The target was the DUF2690 domain-containing protein of Streptomyces sp. NWU339.

Target sequence: MPTAHCRDESCFGIDPKYAICKEDAATYCTGTAHSVLVELRFSSTCQAAWAEMSGTSQGDVVRVTNNAGRSRPYTQQWGRDAHTTMVEARNPDAAACARTPRGEVCATKPATTSTAPTPGLGQPVPAERARCPRIRERCITAVQRRA

Starting binder sequence: MPELPKMSDWPRFKDQDEFYDFLDRIGGEEAEAYYLAFQQEQQKTAEENARDDAEYASSKGLKPAA

The two are predicted to dock like this:
């Protein structure tokens, strides 16, 4: 599959495996519970984020949601880990959560060992300065459902 | 697009990355067909999860599951 060059909204729904974004991505937020690890991955080149989970099983759902309320879920099909496609995000103002039968796990802790390696437009955001929100999944509103 | 077997009859992949490596290995129209079928299953599952969540919220008054 050819590698996509996307930025901002053009990254929405693209798998990072097939995007240039994976090359400068770093983990900005983590969360652990119930032997599950959730990571928020962010690419400053693409201004896009996705979620990864591990220690998980088939049927578990990982989701990334940006501040505009746009989400990409993925239901794990194989193995013990999974990742979502991307959403547009900045600074990386996005949330990563996993839902499992044992509970929800969200990446709410800034990663202390991750770096923001790429000088993008302006200064890169260091991982320890990342905000790591918990975004509640919302019912689709009338405005959002028109999309 | 080639017609594919049901997903339950696909090769047993170790994980998501092995599925993508499989797609890269076979390439072409066949890989595109597998990827499309995979995306369709993801969409179906997402719709089912959204419906289940809405039914739970509708029944409000139930305590959260432990």
């Amino acid at each position: 599959m050819p590698t996509a060059h996307c930025r901002d909204e053009s990254c929405f729904g693209i798998d990072p495996k097939y995007a240039i974004c994976k090359e400068d991505a770093a983990t900005y937020c983590t969360g652990t519970a119930h032997s599950v690890l959730v990571e928020l991955r962010f690419s400053s080149t693409c201004q896009a984020a996705w979620a990864e989970m591990s220690g998980t099983s088939q049927g578990d759902v990982v989701r990334v949601t940006n501040n505009a309320g746009r989400s990409r879920p993925y239901t794990q099909q194989w193995g013990r880990d999974a990742h979502t496609t991307m959403v547009e995000a900045r600074n990386p103002d996005a949330a990563a959560c996993a839902r499992t039968p044992r509970g929800e796990v969200c990446a709410t802790k800034p990663a202390t060992t991750s770096t923001a390696p790429t000088p993008g437009l302006g200064q890169p955001v260091p991982a320890e300065r990342a905000r790591c929100p918990r975004i509640r999944e919302r019912c689709i509103t009338a405005v959002q459902r028109r999309a | 697009m080639p017609e594919l077997p049901k997903m339950s009859d696909w090769p047993r992949f170790k994980d998501q990355d092995e599925f993508y490596d499989f797609l890269d290995r076979i390439g072409g129209e066949e890989a595109e067909a597998y990827y499309l079928a995979f995306q369709q299953e993801q969409q179906k599952t997402a719709e089912e999860n959204a419906r289940d969540d809405a039914e739970y919220a509708s029944s409000k008054g139930l305590k959260p599951a432990a």

All structures and outcomes here came from computational prediction, and none was measured.

## Round 1: positions 17 and 41

Asp17Phe + Glu41Met was computed to be unfavorable, and the starting design remained the running best. Neither acidic residue, in the binder's first and second helices respectively, had held a steady contact with the target. With hydrophobic side chains in their place, the binder had no reliable docking position, a result the old contacts did not explain.

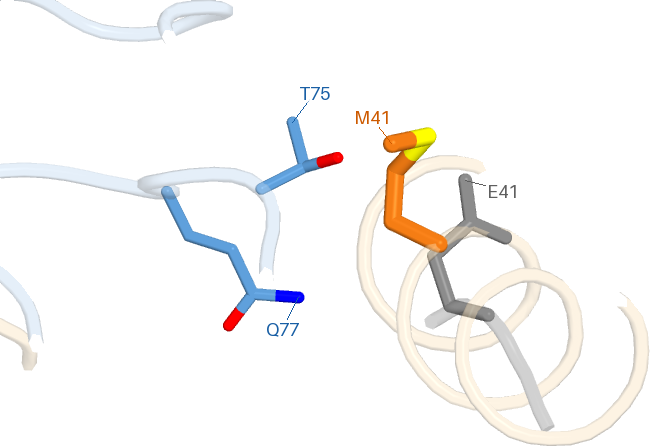
Glu41Met is shown near target Thr75 and Gln77, with the old side chain gray, the new one orange and target residues blue. Throughout, dashed lines are the polar contacts of just the one model drawn; the description keeps to bonds found in a majority of the models.

## Round 2: positions 45 and 53

Thr45His + Asp53Phe was predicted to be advantageous and became the running best. His45 lay against target Thr75, as threonine had. In the third helix, Phe53 gave up aspartate's salt bridge to target Arg99 and rested on target Cys139. The binder shifted, bringing its Phe38 against target Gln77, while its Gln42 traded packing on Thr75 for a hydrogen bond to Gln77. The salt bridge was apparently dispensable.

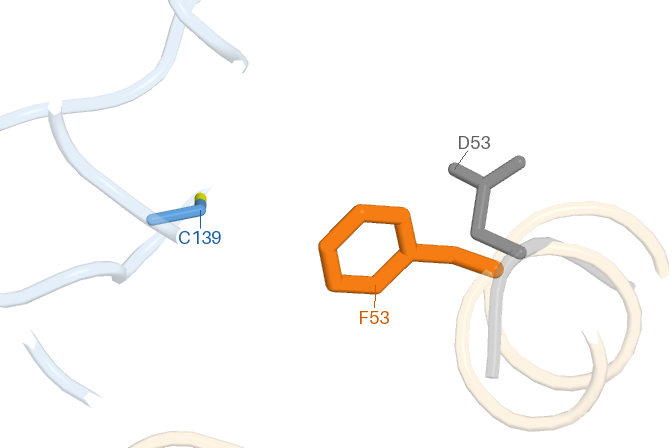
An overlay shows Asp53Phe beside target Cys139.

## Round 3: positions 19, 32 and 62

The combination Phe19Ile + Glu32Trp + Leu62Tyr was predicted to be severely damaging and was discarded. Phe19 had packed against target Trp78, Glu32 had grazed target Met1, and Leu62, in a loop, had contacted target Ile140. The variant found no dependable placement. Losing an aromatic partner for Trp78 was one plausible cause, though either bulky newcomer could have contributed.

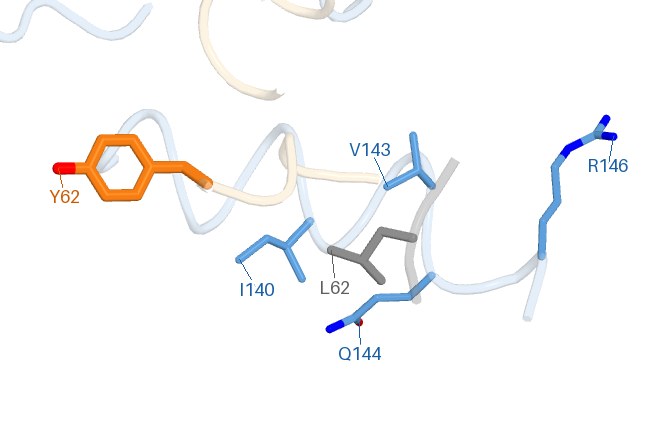
Leu62Tyr is superposed near target Ile140, Val143, Gln144 and Arg146.

## Round 4: positions 15, 20, 43 and 62

Asp15Ser + Tyr20Phe + Gln43Glu + Leu62His was computed to be favorable, giving a new running best. Without a hydroxyl, Phe20 lost tyrosine's hydrogen bonds to target Asp15 and His83 but packed against both, along with target Lys17 and Tyr18. Binder Ser15 and Glu43 touched the target only lightly, and His62 let go of target Ile140.

As the binder moved, its Gln16 exchanged a hydrogen bond to target Tyr74 for packing, left Trp78, and bonded to the side chain and backbone of His83. Binder Lys14 lost its backbone bond to target Gly79. Better seating of the first helix may have outweighed the losses.

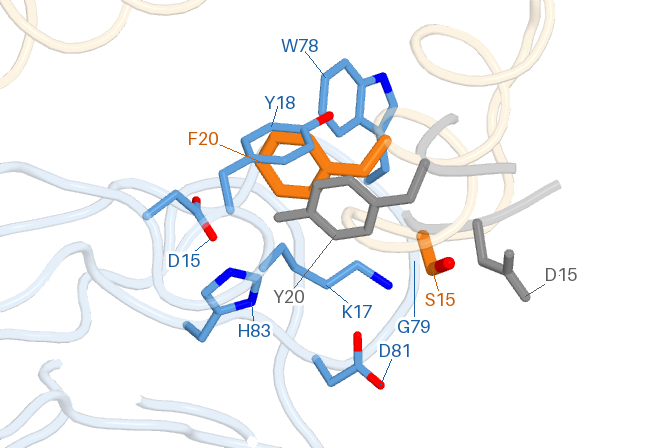
Tyr20Phe and Asp15Ser appear with target Asp15, Lys17, Tyr18, Trp78 and His83.

## Round 5: positions 13, 16, 19 and 20

Phe13Ala + Gln16Leu + Phe19Met + Phe20Leu was computed to be highly unfavorable, so the running best stood. The mutations removed the rings that met target Trp78, the ring lying against target Tyr18 and His83, and the amide bonded to His83. No credible complex emerged. Aliphatic side chains probably could not replace all these flat surfaces and hydrogen bonds at once.

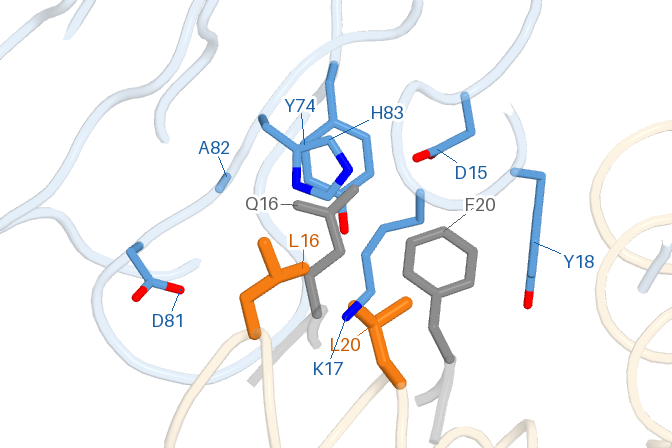
An overlay places Gln16Leu and Phe20Leu among target Tyr18, Tyr74 and His83.

## Round 6: positions 20, 21 and 53

For Phe20Tyr + Asp21Glu + Phe53Asp, the effect was predicted to be strongly damaging, and the set was dropped. Tyr20 recovered its hydrogen bonds to target Asp15 and His83, while Glu21 lost a faint contact with target Lys17. Asp53 formed a salt bridge with target Arg63, where Phe53 had by then had no steady partner. The binder shifted, and its Gln16 packed on Trp78 instead of His83. Polar groups pay to shed water, which may explain why the added bonds brought no net benefit.

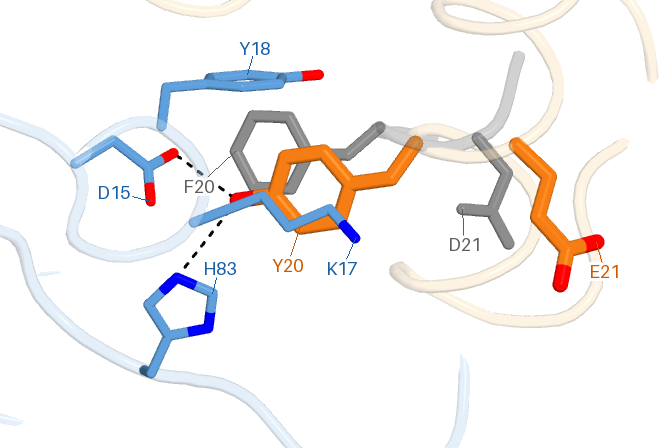
Phe20Tyr and Asp21Glu are drawn with target Asp15, Lys17, Tyr18 and His83.

## Round 7: positions 13, 21, 35 and 46

Phe13Tyr + Asp21Met + Tyr35Phe + Ala46Ile was computed to be very unfavorable and was not kept. Phe13 had leaned on target Trp78 and Tyr35 on target Met1, while Asp21 and Ala46 had brushed target Lys17 and Pro73. Although both rings survived, the variant's position became uncertain. Branched isoleucine may have crowded Pro73, but the contacts identified no single cause.

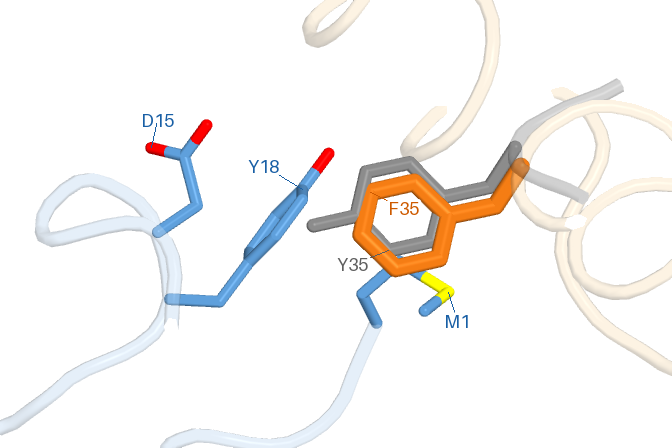
Tyr35Phe is shown beside target Met1, Asp15 and Tyr18.

## Round 8: positions 15 and 45

The pair Ser15Glu + His45Asn was predicted to be severely damaging, leaving the running best unchanged. Ser15 had lain close to target Trp78, Gly79 and Asp81, and His45 had covered target Thr75. The mutant did not dock convincingly. Glutamate might have been repelled by Asp81, and asparagine, a weak helix former, might have served Thr75 less well than histidine or threonine.

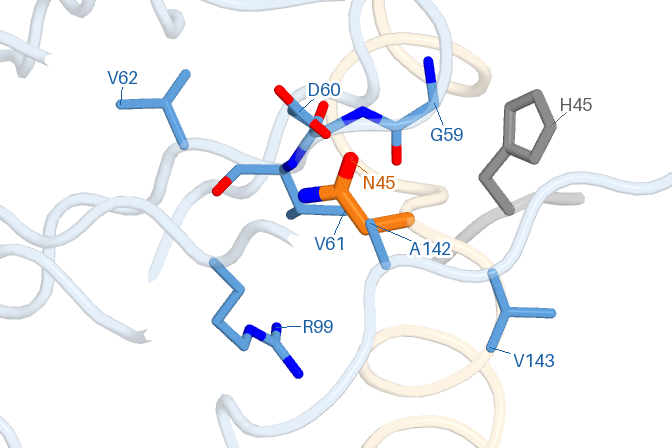
His45Asn is superposed near target Asp60, Val61 and Arg99.

## Round 9: positions 20, 21, 41 and 43

Phe20Met + Asp21Ser + Glu41Pro + Glu43Ala was computed to be strongly unfavorable and was set aside. Phe20 had filled the patch around target Tyr18 and His83, whereas the three acidic residues had only skimmed target Lys17, Gln77 and Arg72. No trustworthy binding arrangement remained. Flexible methionine may have been a poor substitute for the ring, and proline, lacking a backbone NH, could have disrupted the second helix.

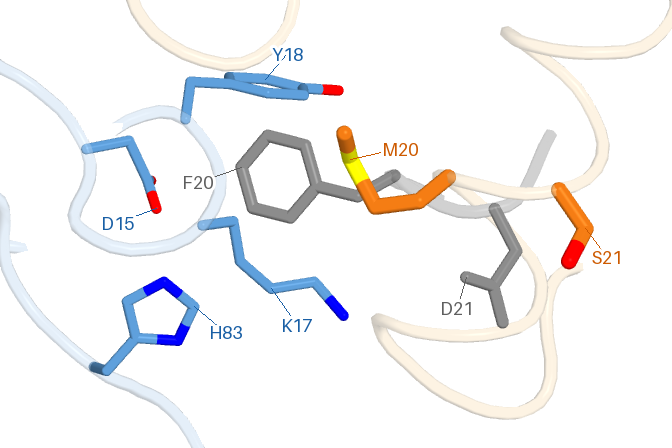
An overlay shows Phe20Met and Asp21Ser with target Asp15, Lys17, Tyr18 and His83.

## Round 10: positions 10, 24, 35 and 42

Trp10Tyr + Asp24Leu + Tyr35Trp + Gln42Leu was predicted to be highly damaging and was not carried forward. Trp10 had lacked a steady partner, and Asp24 and Tyr35 had sat near target Met1. Gln42 had packed on target Tyr74 and hydrogen-bonded to Gln77 and the Thr75 backbone. Leucine cannot make those side-chain bonds, which offered the simplest explanation for the variant's failure to settle on the target.

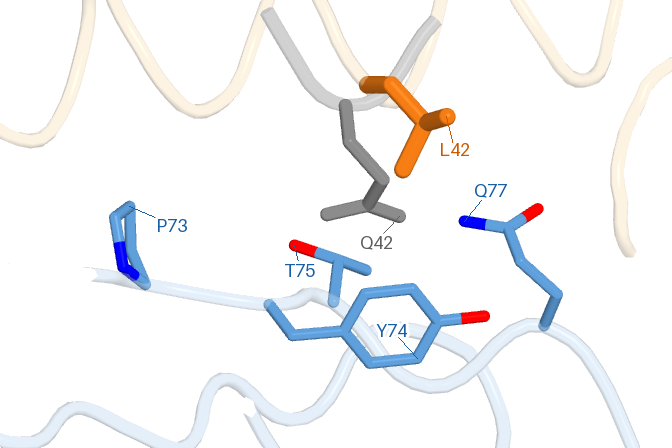
Gln42Leu appears with target Pro73, Tyr74, Thr75 and Gln77.

## Round 11: positions 38, 44 and 49

Phe38Leu + Lys44Arg + Asn49Met was predicted to be advantageous and took over as the running best. Asn49 had only grazed the target's strands, but Met49 packed onto Val61 and Pro73, nonpolar residues well suited to its flexible side chain. Leu38 kept target Gln77 and Trp78 while losing Tyr74, and Arg44, like lysine, made no steady contact. With a shift of the binder, its Gln42 regained packing on Thr75 and released Gln77. Met49 was the likeliest contributor, although it was never tested alone.

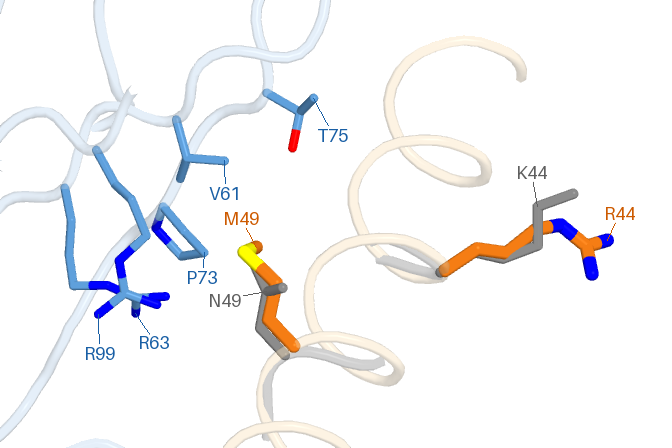
Asn49Met and Lys44Arg are drawn with target Val61, Arg63, Pro73 and Thr75.

## Round 12: positions 13 and 42

Phe13Asp + Gln42Arg was computed to be very unfavorable, and the running best was retained. Phe13 had rested on target Trp78, and Gln42 had fitted against target Tyr74 and Thr75, bonding to the latter's backbone. The variant had no well-defined position. Aspartate offers an indole ring little nonpolar surface, and arginine may have been too long to reproduce glutamine's geometry.

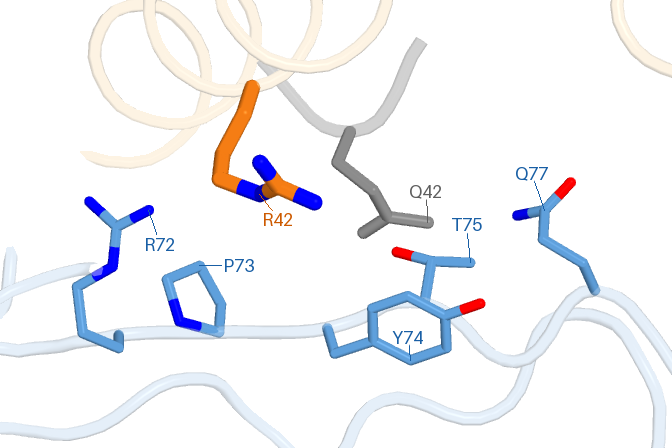
Gln42Arg is superposed near target Arg72, Tyr74 and Thr75.

## Round 13: positions 12, 18, 53 and 62

The set Arg12Lys + Glu18Asp + Phe53Pro + His62Leu was computed to be favorable and became the running best. Binder positions 12 and 18 had no steady contacts before or after. Pro53 packed on target Gln144, where phenylalanine had merely brushed Thr141. Unlike the unengaged histidine, Leu62 lay against target Arg99 and Thr100, and neighboring binder Lys63 hydrogen-bonded to both through its backbone. Binder Tyr56 gained a hydrogen bond to Thr75 as Gln42 lost its packing there. The binder's tail appeared to have found an additional anchor.

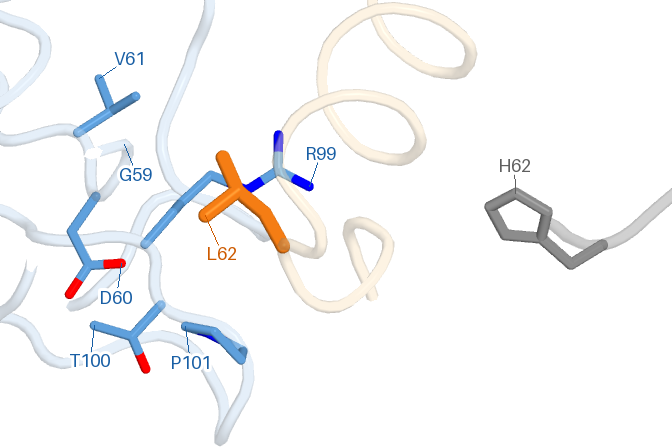
An overlay shows His62Leu beside target Arg99, Thr100 and Pro101.

## Round 14: positions 13 and 16

Phe13Leu + Gln16Tyr was predicted to be severely damaging and was rejected. Phe13 had contacted target Trp78, while Gln16 had packed against target Tyr74 and hydrogen-bonded to His83. The model could no longer place the binder with confidence. Leucine preserved hydrophobicity without the flat ring, and tyrosine could not mimic glutamine's amide, so either might have been responsible.

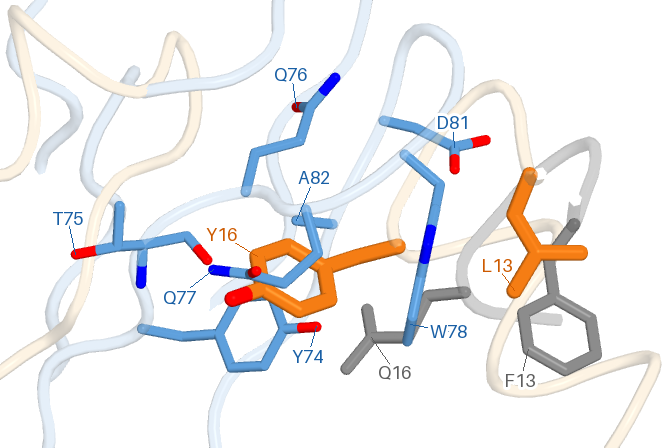
Gln16Tyr and Phe13Leu are superposed near target Tyr74, Trp78 and Asp81.

## Round 15: positions 19, 23, 39 and 61

Phe19Trp + Leu23Ile + Gln39Lys + Gly61Ala was computed to be highly unfavorable and left the running best in place. Only Phe19 had made a firm contact, with target Trp78. Leu23, Gln39 and Gly61 had lightly touched target Tyr18, Gly13 and Pro101, respectively. The variant's docking was unresolved. Tryptophan may have been too large beside Trp78, or alanine may have restricted the binder's tail loop.

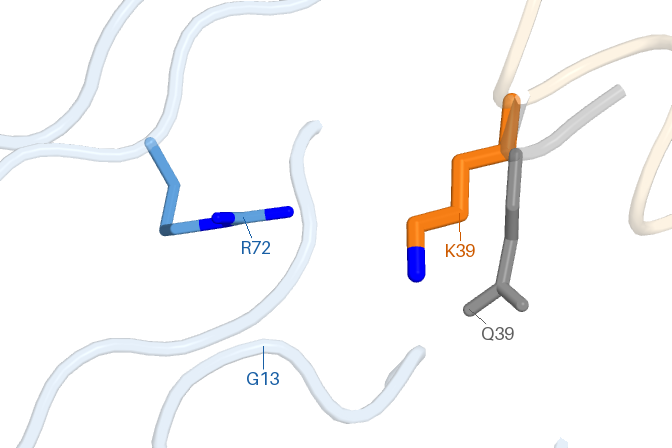
An overlay places Gln39Lys near target Gly13 and Arg72.

## Round 16: positions 39, 43, 57 and 62

Gln39Asp + Glu43Ile + Ala57Asn + Leu62Gln was predicted to be damaging and was not adopted. Ile43 forfeited the salt bridge that glutamate had by then formed with target Arg72, and Gln62 lost leucine's packing on target Arg99 and Thr100. Asp39 left target Gly13, while Asn57 stayed at the edge of Arg99. The binder shifted, losing the hydrogen bonds of its Tyr56 and Lys63. Fresh packing of its Tyr56 on Arg99 and Gln42 on Thr75 apparently did not compensate.

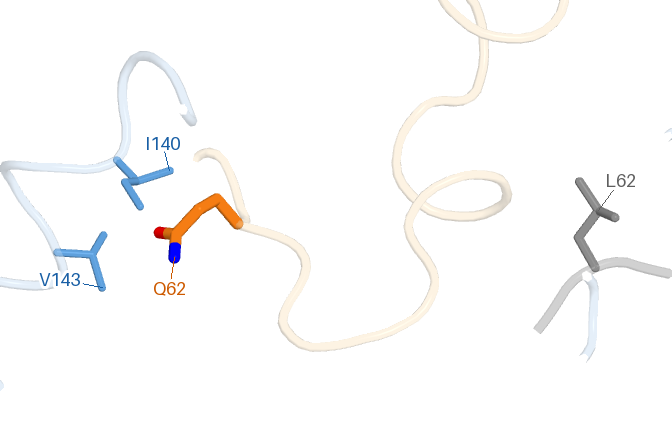
An overlay shows Leu62Gln near target Ile140 and Val143.

## The resulting design

The design from round 13 was the best overall, computed to be far more favorable than the start, with a confidently predicted interface.

Final binder sequence: MPELPKMSDWPKFKSQDDFFDFLDRIGGEEAEAYYLALQQEQERHAEEMARDPAEYASSKGLKPAA

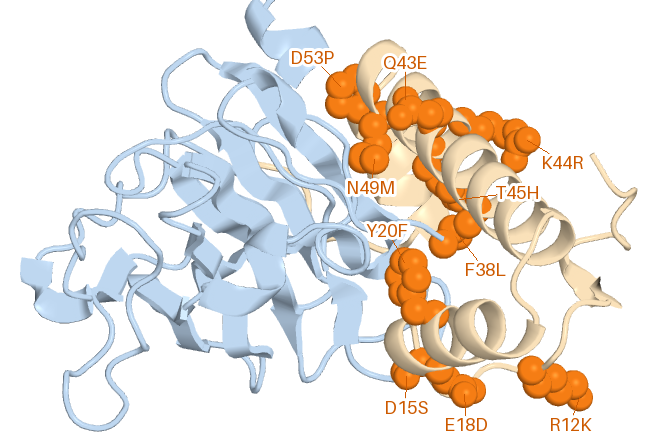
The whole final complex is shown with the target pale blue, the binder pale orange and side chains that differ from the start as orange spheres.

Because mutations always came in groups, the preferences of individual positions were inferences. The predictions favored surrounding target Trp78 with hydrophobic side chains: binder Met7, Trp10, Phe13, Phe19 and Leu38. They favored glutamine at binder position 16, bonded to target His83, and at 42, bonded to the Thr75 backbone. Phenylalanine suited position 20, against target Asp15, Lys17, Tyr18 and His83, with binder Tyr35 alongside at target Met1 and Tyr18.

Along the target's strands, the models favored His45 against Thr75, small Ala46 against Pro73 and nonpolar Met49 over Val61 and Pro73. Acidic residues at binder positions 17 and 43 paired with target Lys17 and Arg72. Toward the binder's tail, Pro53 met target Gln144, Tyr56 bonded to Thr75, and Leu62 and the Lys63 backbone held Arg99 and Thr100.

The predictions argued against replacing binder Phe13, Gln16, Phe19 or Gln42, against a non-aromatic residue at 20, and against proline within the second helix. They also gave no support to restoring polar bonds through Tyr20 and Asp53, instead favoring close nonpolar packing combined with well-placed hydrogen bonds.